# Editing a minibinder against the protease Prp

The target was the ribosomal processing cysteine protease Prp, from Bacillota.

Target sequence: MIIITVIRSDGVIKGFSVKGHAGFKPRGEDIICAAVSMLAQTALLGLGRYIKEGLSFSIDDDSGILKCALPGKLSDLEQIRAEAILETMMDGLKNLQKNYARHIRVFRRRWTPC

Starting binder: MIKLDVKNIKRYFEAFAELFKLYSNQSPEEKREQANRYFALFEIAKEAVKDLSKEEQKEFDKAFEEFIKIIKEELS

Folding the sequences together gives this model.
Amino acid sequence: MIIITVIRSDGVIKGFSVKGHAGFKPRGEDIICAAVSMLAQTALLGLGRYIKEGLSFSIDDDSGILKCALPGKLSDLEQIRAEAILETMMDGLKNLQKNYARHIRVFRRRWTPC
Amino acid sequence: MIKLDVKNIKRYFEAFAELFKLYSNQSPEEKREQANRYFALFEIAKEAVKDLSKEEQKEFDKAFEEFIKIIKEELS
Repeated sequence: MIIITVIRSDGVIKGFSVKGHAGFKPRGEDIICAAVSMLAQTALLGLGRYIKEGLSFSIDDDSGILKCALPGKLSDLEQIRAEAILETMMDGLKNLQKNYARHIRVFRRRWTPC
Repeated sequence: MIKLDVKNIKRYFEAFAELFKLYSNQSPEEKREQANRYFALFEIAKEAVKDLSKEEQKEFDKAFEEFIKIIKEELS
């Protein structure tokens, strides 16, 4: 199962994590994993383009963990752009959950250590 | 700097297109609106890819053009 955890403060996304695998098909052929990877990596590319300083980001291919945290302060324009990018990513992830609930779950919470 | 896994970009776009076709519980209007949001999101990624090698940009552009064709056919 892929676990997405979204951290929000006052309705604004502050960060997210993606971990696990869908278990839909063998690793390397899993279309749910590939779609999640496309959404998350594209969002990170967009954030990196528009956020000038302080974007925190890691991908660990061995553990299958992707993490992202926005800086504490963003300009008004940076915040508008980050929100548009991240909410579009989240809409895609929630749509996958609606169709594949056994393979992907989206949680709206504070950061949870594992 | 953010590291993009462009080696798999074609596979990622193809998988996303396959899953988009399977969203059978959406109305045609919902599918169209969702597709437009994904096009806008991936156009942002296209701009970010400009800092990569020409070979990586070509791989992204080819995969993205193919993705757009598939989604537009699904919406027609």

Nothing here was measured: every structure and every effect on binding was a model's prediction.

## Ala15→Leu and Ile44→Trp

The first mutant enlarged binder Ala15, which touched target Ile31, and binder Ile44, which lay against target Gly46 and Ile85. From what the model said, the pair likely diminished binding. No reliable pose emerged, so crowding was only a guess. The starting binder remained the incumbent, the best design so far and the basis for the next mutant.

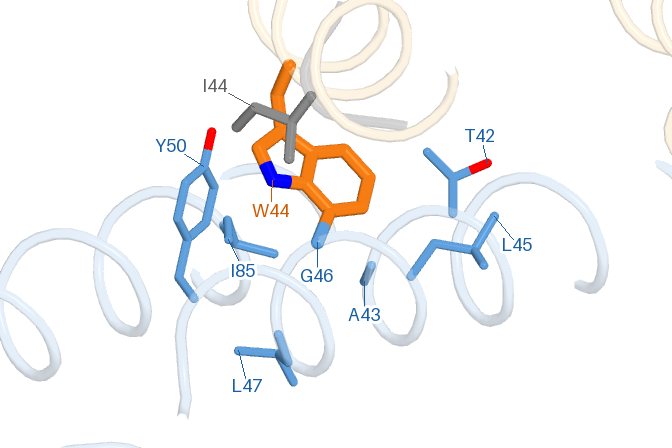
Ile44→Trp near target Gly46, Tyr50 and Ile85, with the old side chain gray, the new one orange and target residues blue. Each close-up shows one of several predicted models, with close polar atoms joined by dashes; the text follows the consensus of the predictions, so the two can differ.

## Tyr38→Thr and Phe42→Val

Two binder rings gave way to small, branched side chains. Tyr38 had covered target Leu39 and Gly92, and Phe42 target Met38 and Thr42. Predicted binding deteriorated. The complex was uncertain, but the shorter side chains plausibly left that surface uncovered.

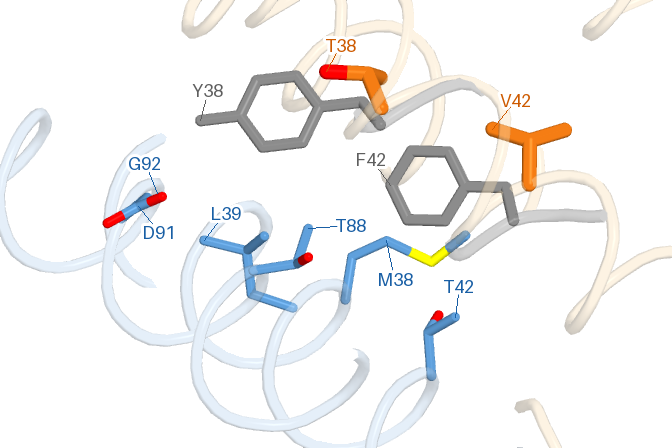
Tyr38→Thr and Phe42→Val near target Met38, Leu39, Thr42 and Gly92.

## Leu22→Ile and Phe42→Trp

Binder Leu22 only grazed target Asn99 and Tyr100, while Phe42 rested on target Met38 and Thr42. Per the model, binding after these edits moved downward. There was no dependable structure, though tryptophan may have been too bulky where valine had been too small.

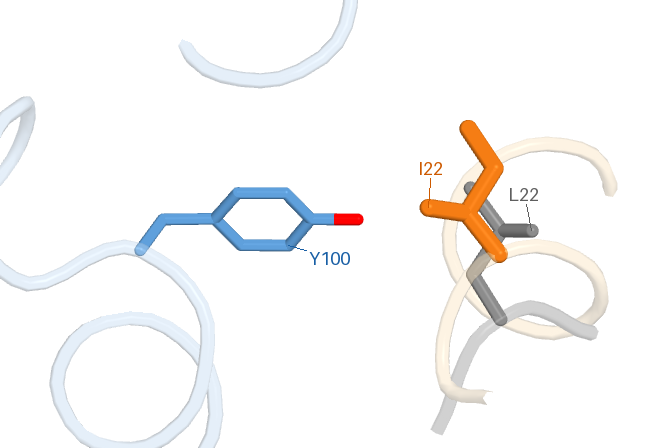
Leu22→Ile beside target Tyr100.

## Leu4→Met, Leu41→Phe and Ile44→Leu

Binder Leu4 touched target Leu45. On the second helix, Leu41 met target Thr42 and Thr88, and Ile44 met target Gly46 and Ile85. This mutant's predicted affinity probably rose above the incumbent's, and all three edits were kept.

Phe41 retained leucine's partners and also reached target Leu39, Ala43, Ile85 and Met89. Leu44 added target Tyr50 and Met4 held the old contact, although binder Arg11 lost its hydrogen bond to the backbone of target Gly28. A ring filling a largely nonpolar pocket between target helices seemed a reasonable explanation, but no edit was tested alone.

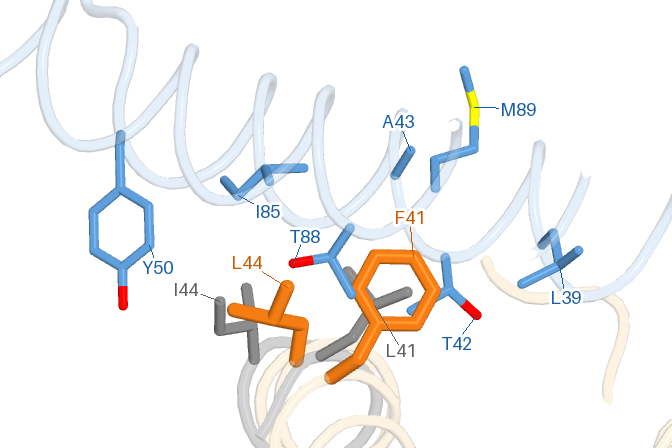
Leu41→Phe and Ile44→Leu among target Leu39, Ala43, Tyr50, Ile85 and Met89.

## Phe41→Leu and Leu44→Asp

Here the pocket residue, binder Phe41, reverted to leucine, and aspartate replaced Leu44 beside target Gly46, Tyr50 and Ile85. The model suggested that this likely diminished binding greatly. It offered no trustworthy pose, but the starting binder had docked with Leu41, which cast suspicion on burying a charge at 44.

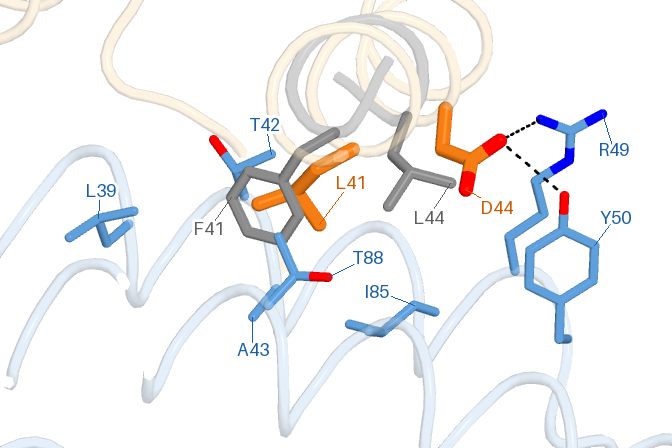
Phe41→Leu and Leu44→Asp near target Leu39, Tyr50 and Ile85.

## Phe16→Leu and Leu19→Phe

Two residues on the binder's first helix traded identities. Phe16 had touched target Ala35 and Leu39, and Leu19 target Ile31, Leu96 and Tyr100. Computed binding deteriorated. With no settled pose, one could only infer that the placement of bulk mattered, since composition was unchanged.

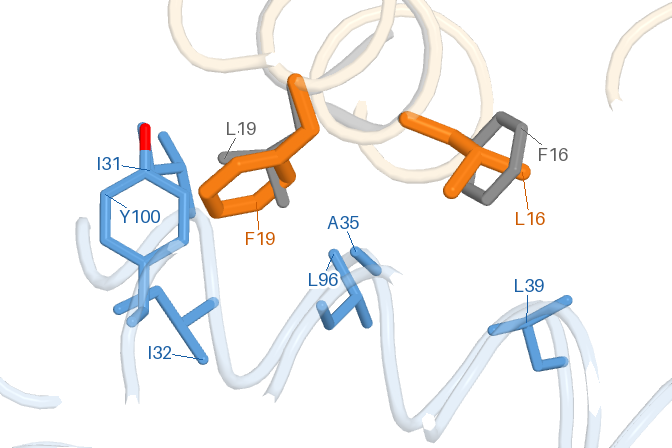
Phe16→Leu and Leu19→Phe near target Ile31, Ala35, Leu39 and Tyr100.

## Met4→His, Tyr38→Asn and Phe41→Tyr

More polar residues replaced binder Met4, on target Leu45; Tyr38, on target Gly92; and Phe41, in the pocket. Modelled binding moved sharply downward. The new contacts were unresolved, but burying polar groups without hydrogen-bond partners could have been costly.

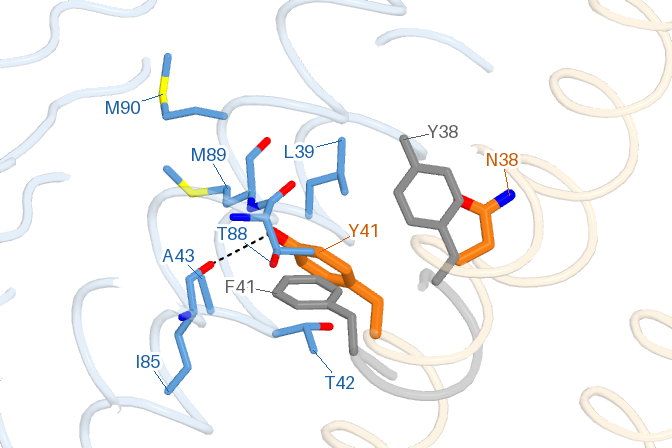
Phe41→Tyr and Tyr38→Asn near target Leu39, Thr88 and Met89.

## Tyr12→Glu, Ala15→Met and Ala45→Met

Binder Tyr12 lay across target Ala34, Ser37 and Met38. Ala15 touched target Ile31, and Ala45 brushed target Thr42 and Leu45. Predicted affinity probably sank far below the incumbent's. The binder could not be placed reliably; perhaps glutamate suited the uncharged patch poorly, or the methionines lacked room.

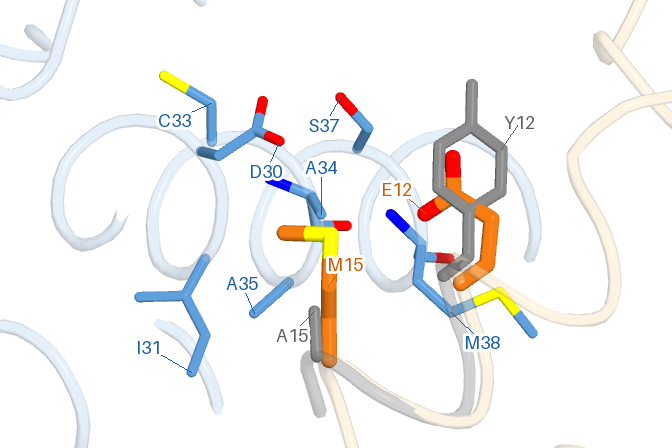
Tyr12→Glu and Ala15→Met, laid onto the incumbent's pose, near target Ile31, Ala34 and Met38.

## Phe16→Lys, Phe41→Ile and Ala48→Lys

Lysines replaced binder Phe16, on target Ala35 and Leu39, and Ala48, on target Leu45, while isoleucine replaced the pocket's Phe41. According to the model, this likely weakened binding severely. No clear pose survived, possibly because both new charges faced hydrophobic surface.

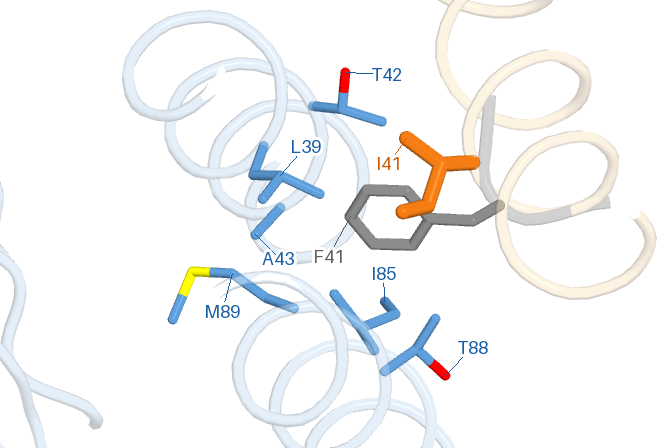
Phe41→Ile, laid onto the incumbent's pose, among target Leu39, Ile85 and Met89.

## Phe13→Val, Tyr23→Glu and Gln34→Asn

Binder Phe13 leaned on target Met38. Tyr23, in the binder's loop, touched target Asn95, which binder Gln34 just reached. Predicted binding deteriorated greatly. Without a credible structure, the loss of aromatic surface was only a candidate explanation.

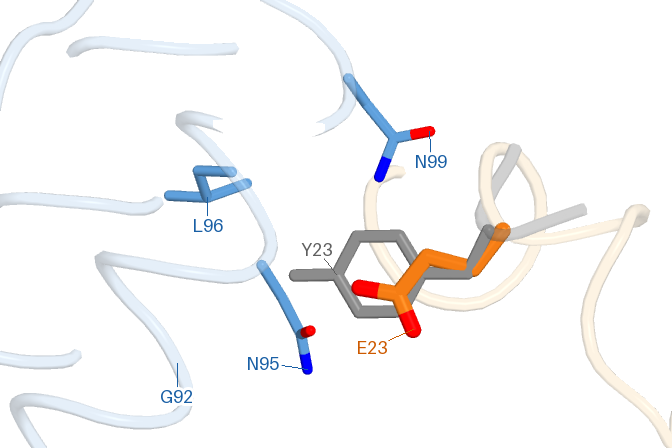
Tyr23→Glu, laid onto the incumbent's pose, near target Asn95 and Leu96.

## Phe13→Lys, Glu18→Asp and Tyr23→Ala

This mutant again changed Phe13, on target Met38, and Tyr23, on target Asn95, along with binder Glu18, which had no steady partner. Per the model, binding moved far downward. Its pose was also uncertain. Both mutants had removed the same two rings, so neither revealed which mattered.

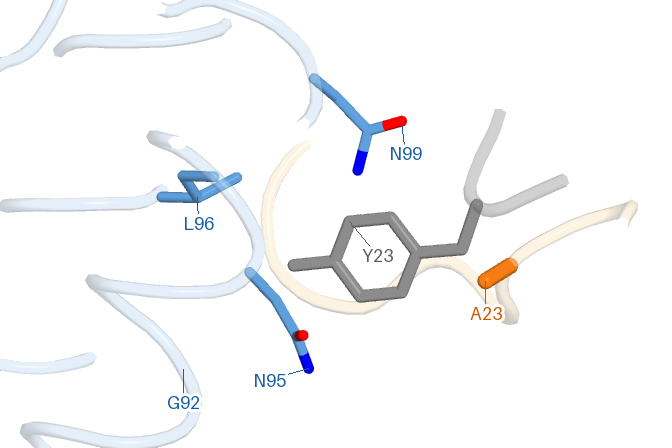
Tyr23→Ala, laid onto the incumbent's pose, near target Asn95 and Asn99.

## Asp5→Tyr, Tyr12→Gln and Gln34→Leu

Binder Asp5 skimmed target Gln41, Tyr12 covered target Ala34, Ser37 and Met38, and Gln34 skimmed target Asn95. The mutant's computed affinity probably rose above the incumbent's, and all three edits were carried forward.

Tyr5 lay against target Met38, Gln41 and Leu45 and hydrogen-bonded to target Thr42. Gln12 kept only target Met38, and Leu34 remained marginal. Binder Met1 gained target Ile59, while Ile2 left target Leu44 and Phe57, and Met4 left target Leu45. The new tyrosine, offering both a broad ring and a hydroxyl, may have outweighed those losses.

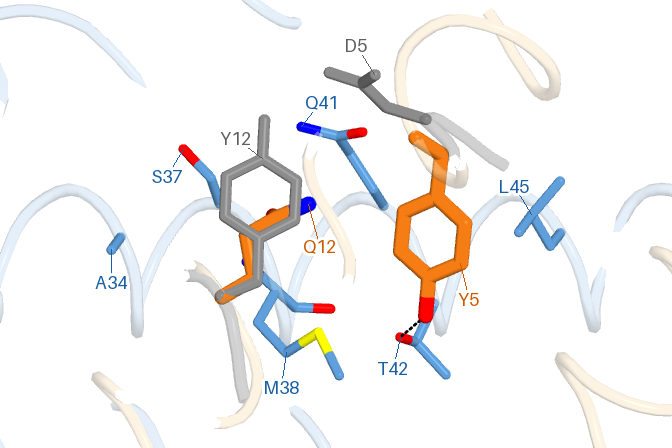
Tyr12→Gln and Asp5→Tyr near target Met38, Gln41, Thr42 and Leu45.

## Glu18→Asp, Gln26→Asp and Phe41→Leu

Binder Glu18 grazed target Ile31, Gln26 hydrogen-bonded to target Asn95, and Phe41 filled the pocket. From what the model said, these edits likely diminished binding greatly. No firm contacts could be read, but an underfilled pocket and a new loop charge were both suspects.

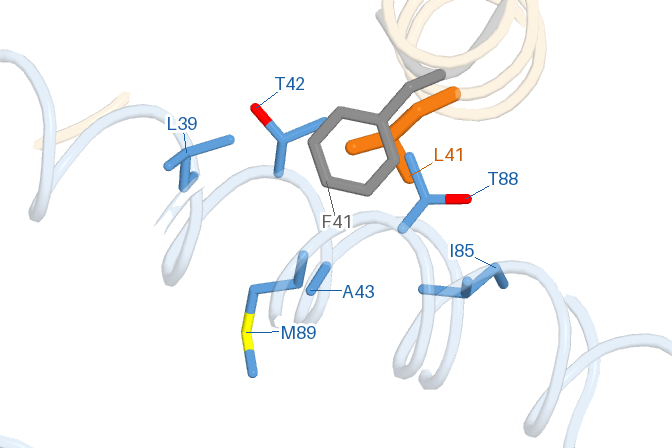
Phe41→Leu among target Leu39, Ala43, Ile85 and Met89.

## Leu22→Gln and Glu47→Gln

Glutamine replaced two peripheral binder residues: Leu22, just touching target Asn99 and Tyr100, and Glu47, just touching target Arg49. Predicted binding remained comparable, and the incumbent stayed.

Gln22 brushed target Tyr100, and Gln47 settled against target Arg49. Binder Phe42 gained target Leu39, but binder Leu19, Tyr23 and Phe41 lost target Leu96, Asn95 and Ile85, respectively. These shifts apparently cancelled or mattered little.

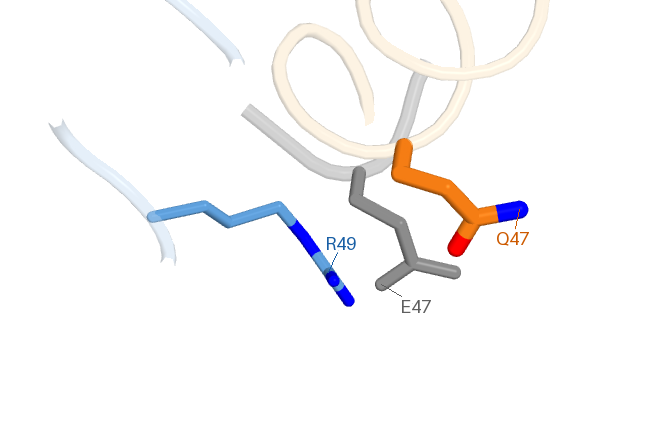
Glu47→Gln beside target Arg49.

## Arg11→Phe, Phe42→His and Glu47→Leu

In this incumbent, Arg11 again hydrogen-bonded to the backbone of target Gly28. Phe42 covered target Met38 and Thr42, and Glu47 grazed target Arg49. Modelled binding moved steeply downward. The pose was unreliable; the lost bond or a polar histidine against methionine might have contributed.

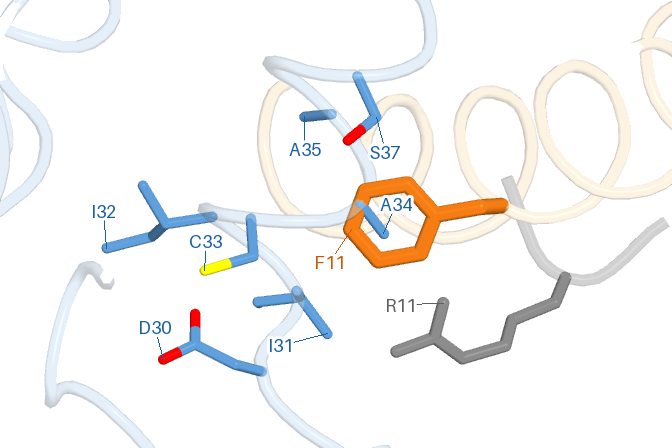
Arg11→Phe, laid onto the incumbent's pose, near target Asp30, Ile31 and Ala34.

## Gln26→Glu and Leu44→Trp

Binder Gln26 hydrogen-bonded to target Asn95, and Leu44 sat against target Tyr50 and Ile85. Predicted affinity probably sank far below the incumbent's. No convincing complex formed. Tryptophan at 44 and an acid at 26 had each appeared in an earlier setback, so either could have been responsible.

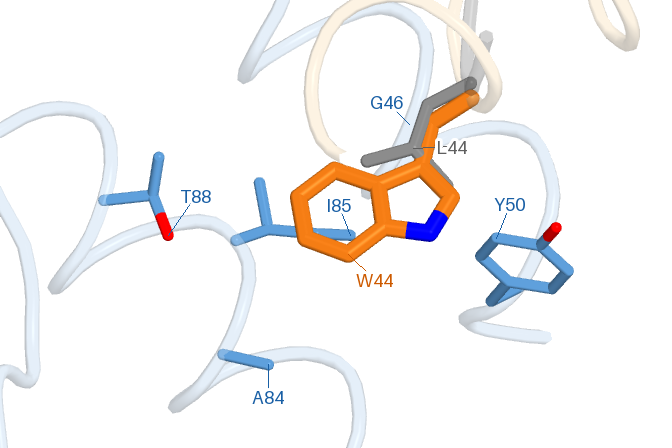
Leu44→Trp near target Gly46, Tyr50 and Ile85.

## Gln12→Tyr and Tyr23→Ala

Binder Gln12, touching target Met38, returned to tyrosine, while Tyr23, then on target Asn95 and Leu96, shrank to alanine. The model indicated that this likely enhanced binding, and the mutant became the incumbent.

Tyr12 recovered target Ala34 and Ser37 and hydrogen-bonded to target Gln41, while Ala23 touched target Asn99. Restoring the ring plausibly helped, suggesting that Gln12 had been a passenger. Because Ala23 was tolerated here, its earlier setback pointed more toward Phe13→Lys.

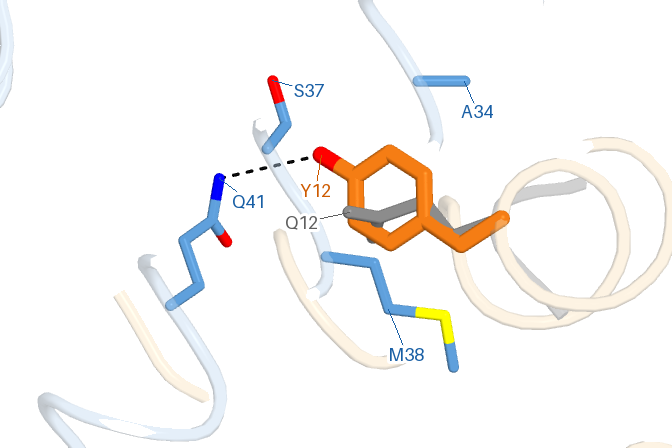
Gln12→Tyr near target Ala34, Ser37, Met38 and Gln41.

## Gln26→Asn

A single edit shortened binder Gln26, which by then hydrogen-bonded to target Asn95 and Asn99. Computed binding improved, and the edit was kept.

Asn26 preserved both partners. The backbone of binder Ala23 gained a hydrogen bond to target Tyr100, and binder Phe42 reached target Leu39. Here the credit belonged to one edit, whose shorter, neutral amide perhaps drew the loop closer.

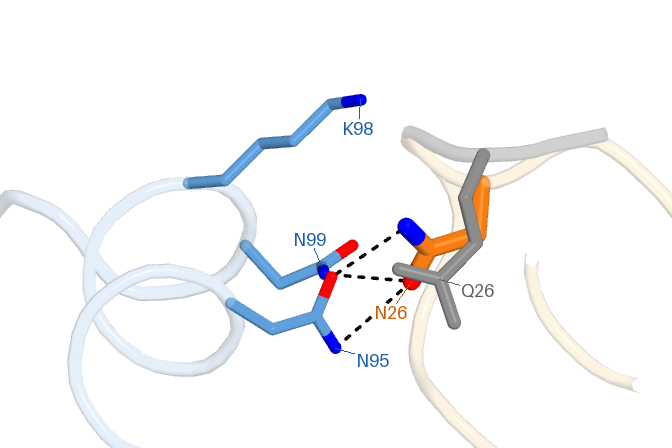
Gln26→Asn near target Asn95, Lys98 and Asn99.

## Ile2→Leu and Phe41→Met

Binder Ile2 now touched target Leu45, and Phe41 still occupied the pocket. Per the model, binding after these edits moved downward.

Leu2 kept its partner, but Met41 reached only target Leu39 and Thr88. Binder Phe42 lost target Leu39, and the salt bridge to target Arg49 passed from binder Glu47 to Asp51. A flexible chain seemingly filled the pocket less well than a flat ring, although the edit was not isolated.

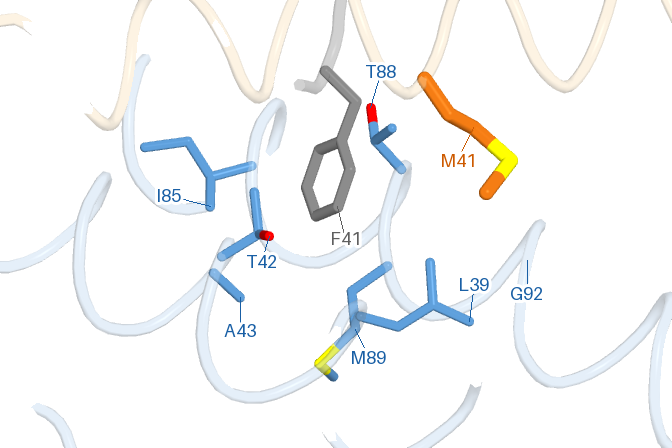
Phe41→Met among target Leu39, Ile85, Thr88 and Met89.

## The edits carried forward

The overall best design was the Gln26→Asn mutant, predicted to bind far better than the start. It carried Leu4→Met, Asp5→Tyr, Tyr23→Ala, Gln26→Asn, Gln34→Leu, Leu41→Phe and Ile44→Leu.

Final binder: MIKMYVKNIKRYFEAFAELFKLASNNSPEEKRELANRYFAFFELAKEAVKDLSKEEQKEFDKAFEEFIKIIKEELS

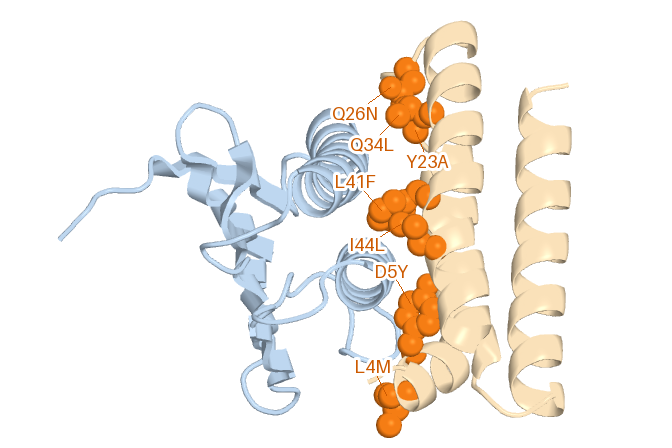
The final complex, with the target pale blue, the binder pale orange and side chains that differ from the start as orange spheres.

So what did this target want? The predictions favored a closely fitted hydrophobic face. Binder Phe41 filled the pocket around target Leu39, Ala43, Ile85 and Met89, with a moderately sized Leu44 alongside. Binder Phe13, Phe16 and Phe42 covered the target's Ala35, Met38 and Leu39, while Tyr38 lay over target Gly92, and Ala15 and Leu19 met target Ile31.

Polar contacts completed that face. The predictions favored binder tyrosines at 5 and 12, which combined packing with hydrogen bonds to target Thr42 and Gln41, and a short amide at 26 for target Asn95 and Asn99. Binder Glu30, Arg37 and Glu47 formed salt bridges with target Lys98, Asp91 and Arg49, though the last looked dispensable.

The warnings came from combined edits and were therefore tentative. In the binder, the predictions disfavored charges on the hydrophobic face, acids at 26, tryptophan at 42 or 44, and replacing the rings at 13, 16, 38, 41 or 42.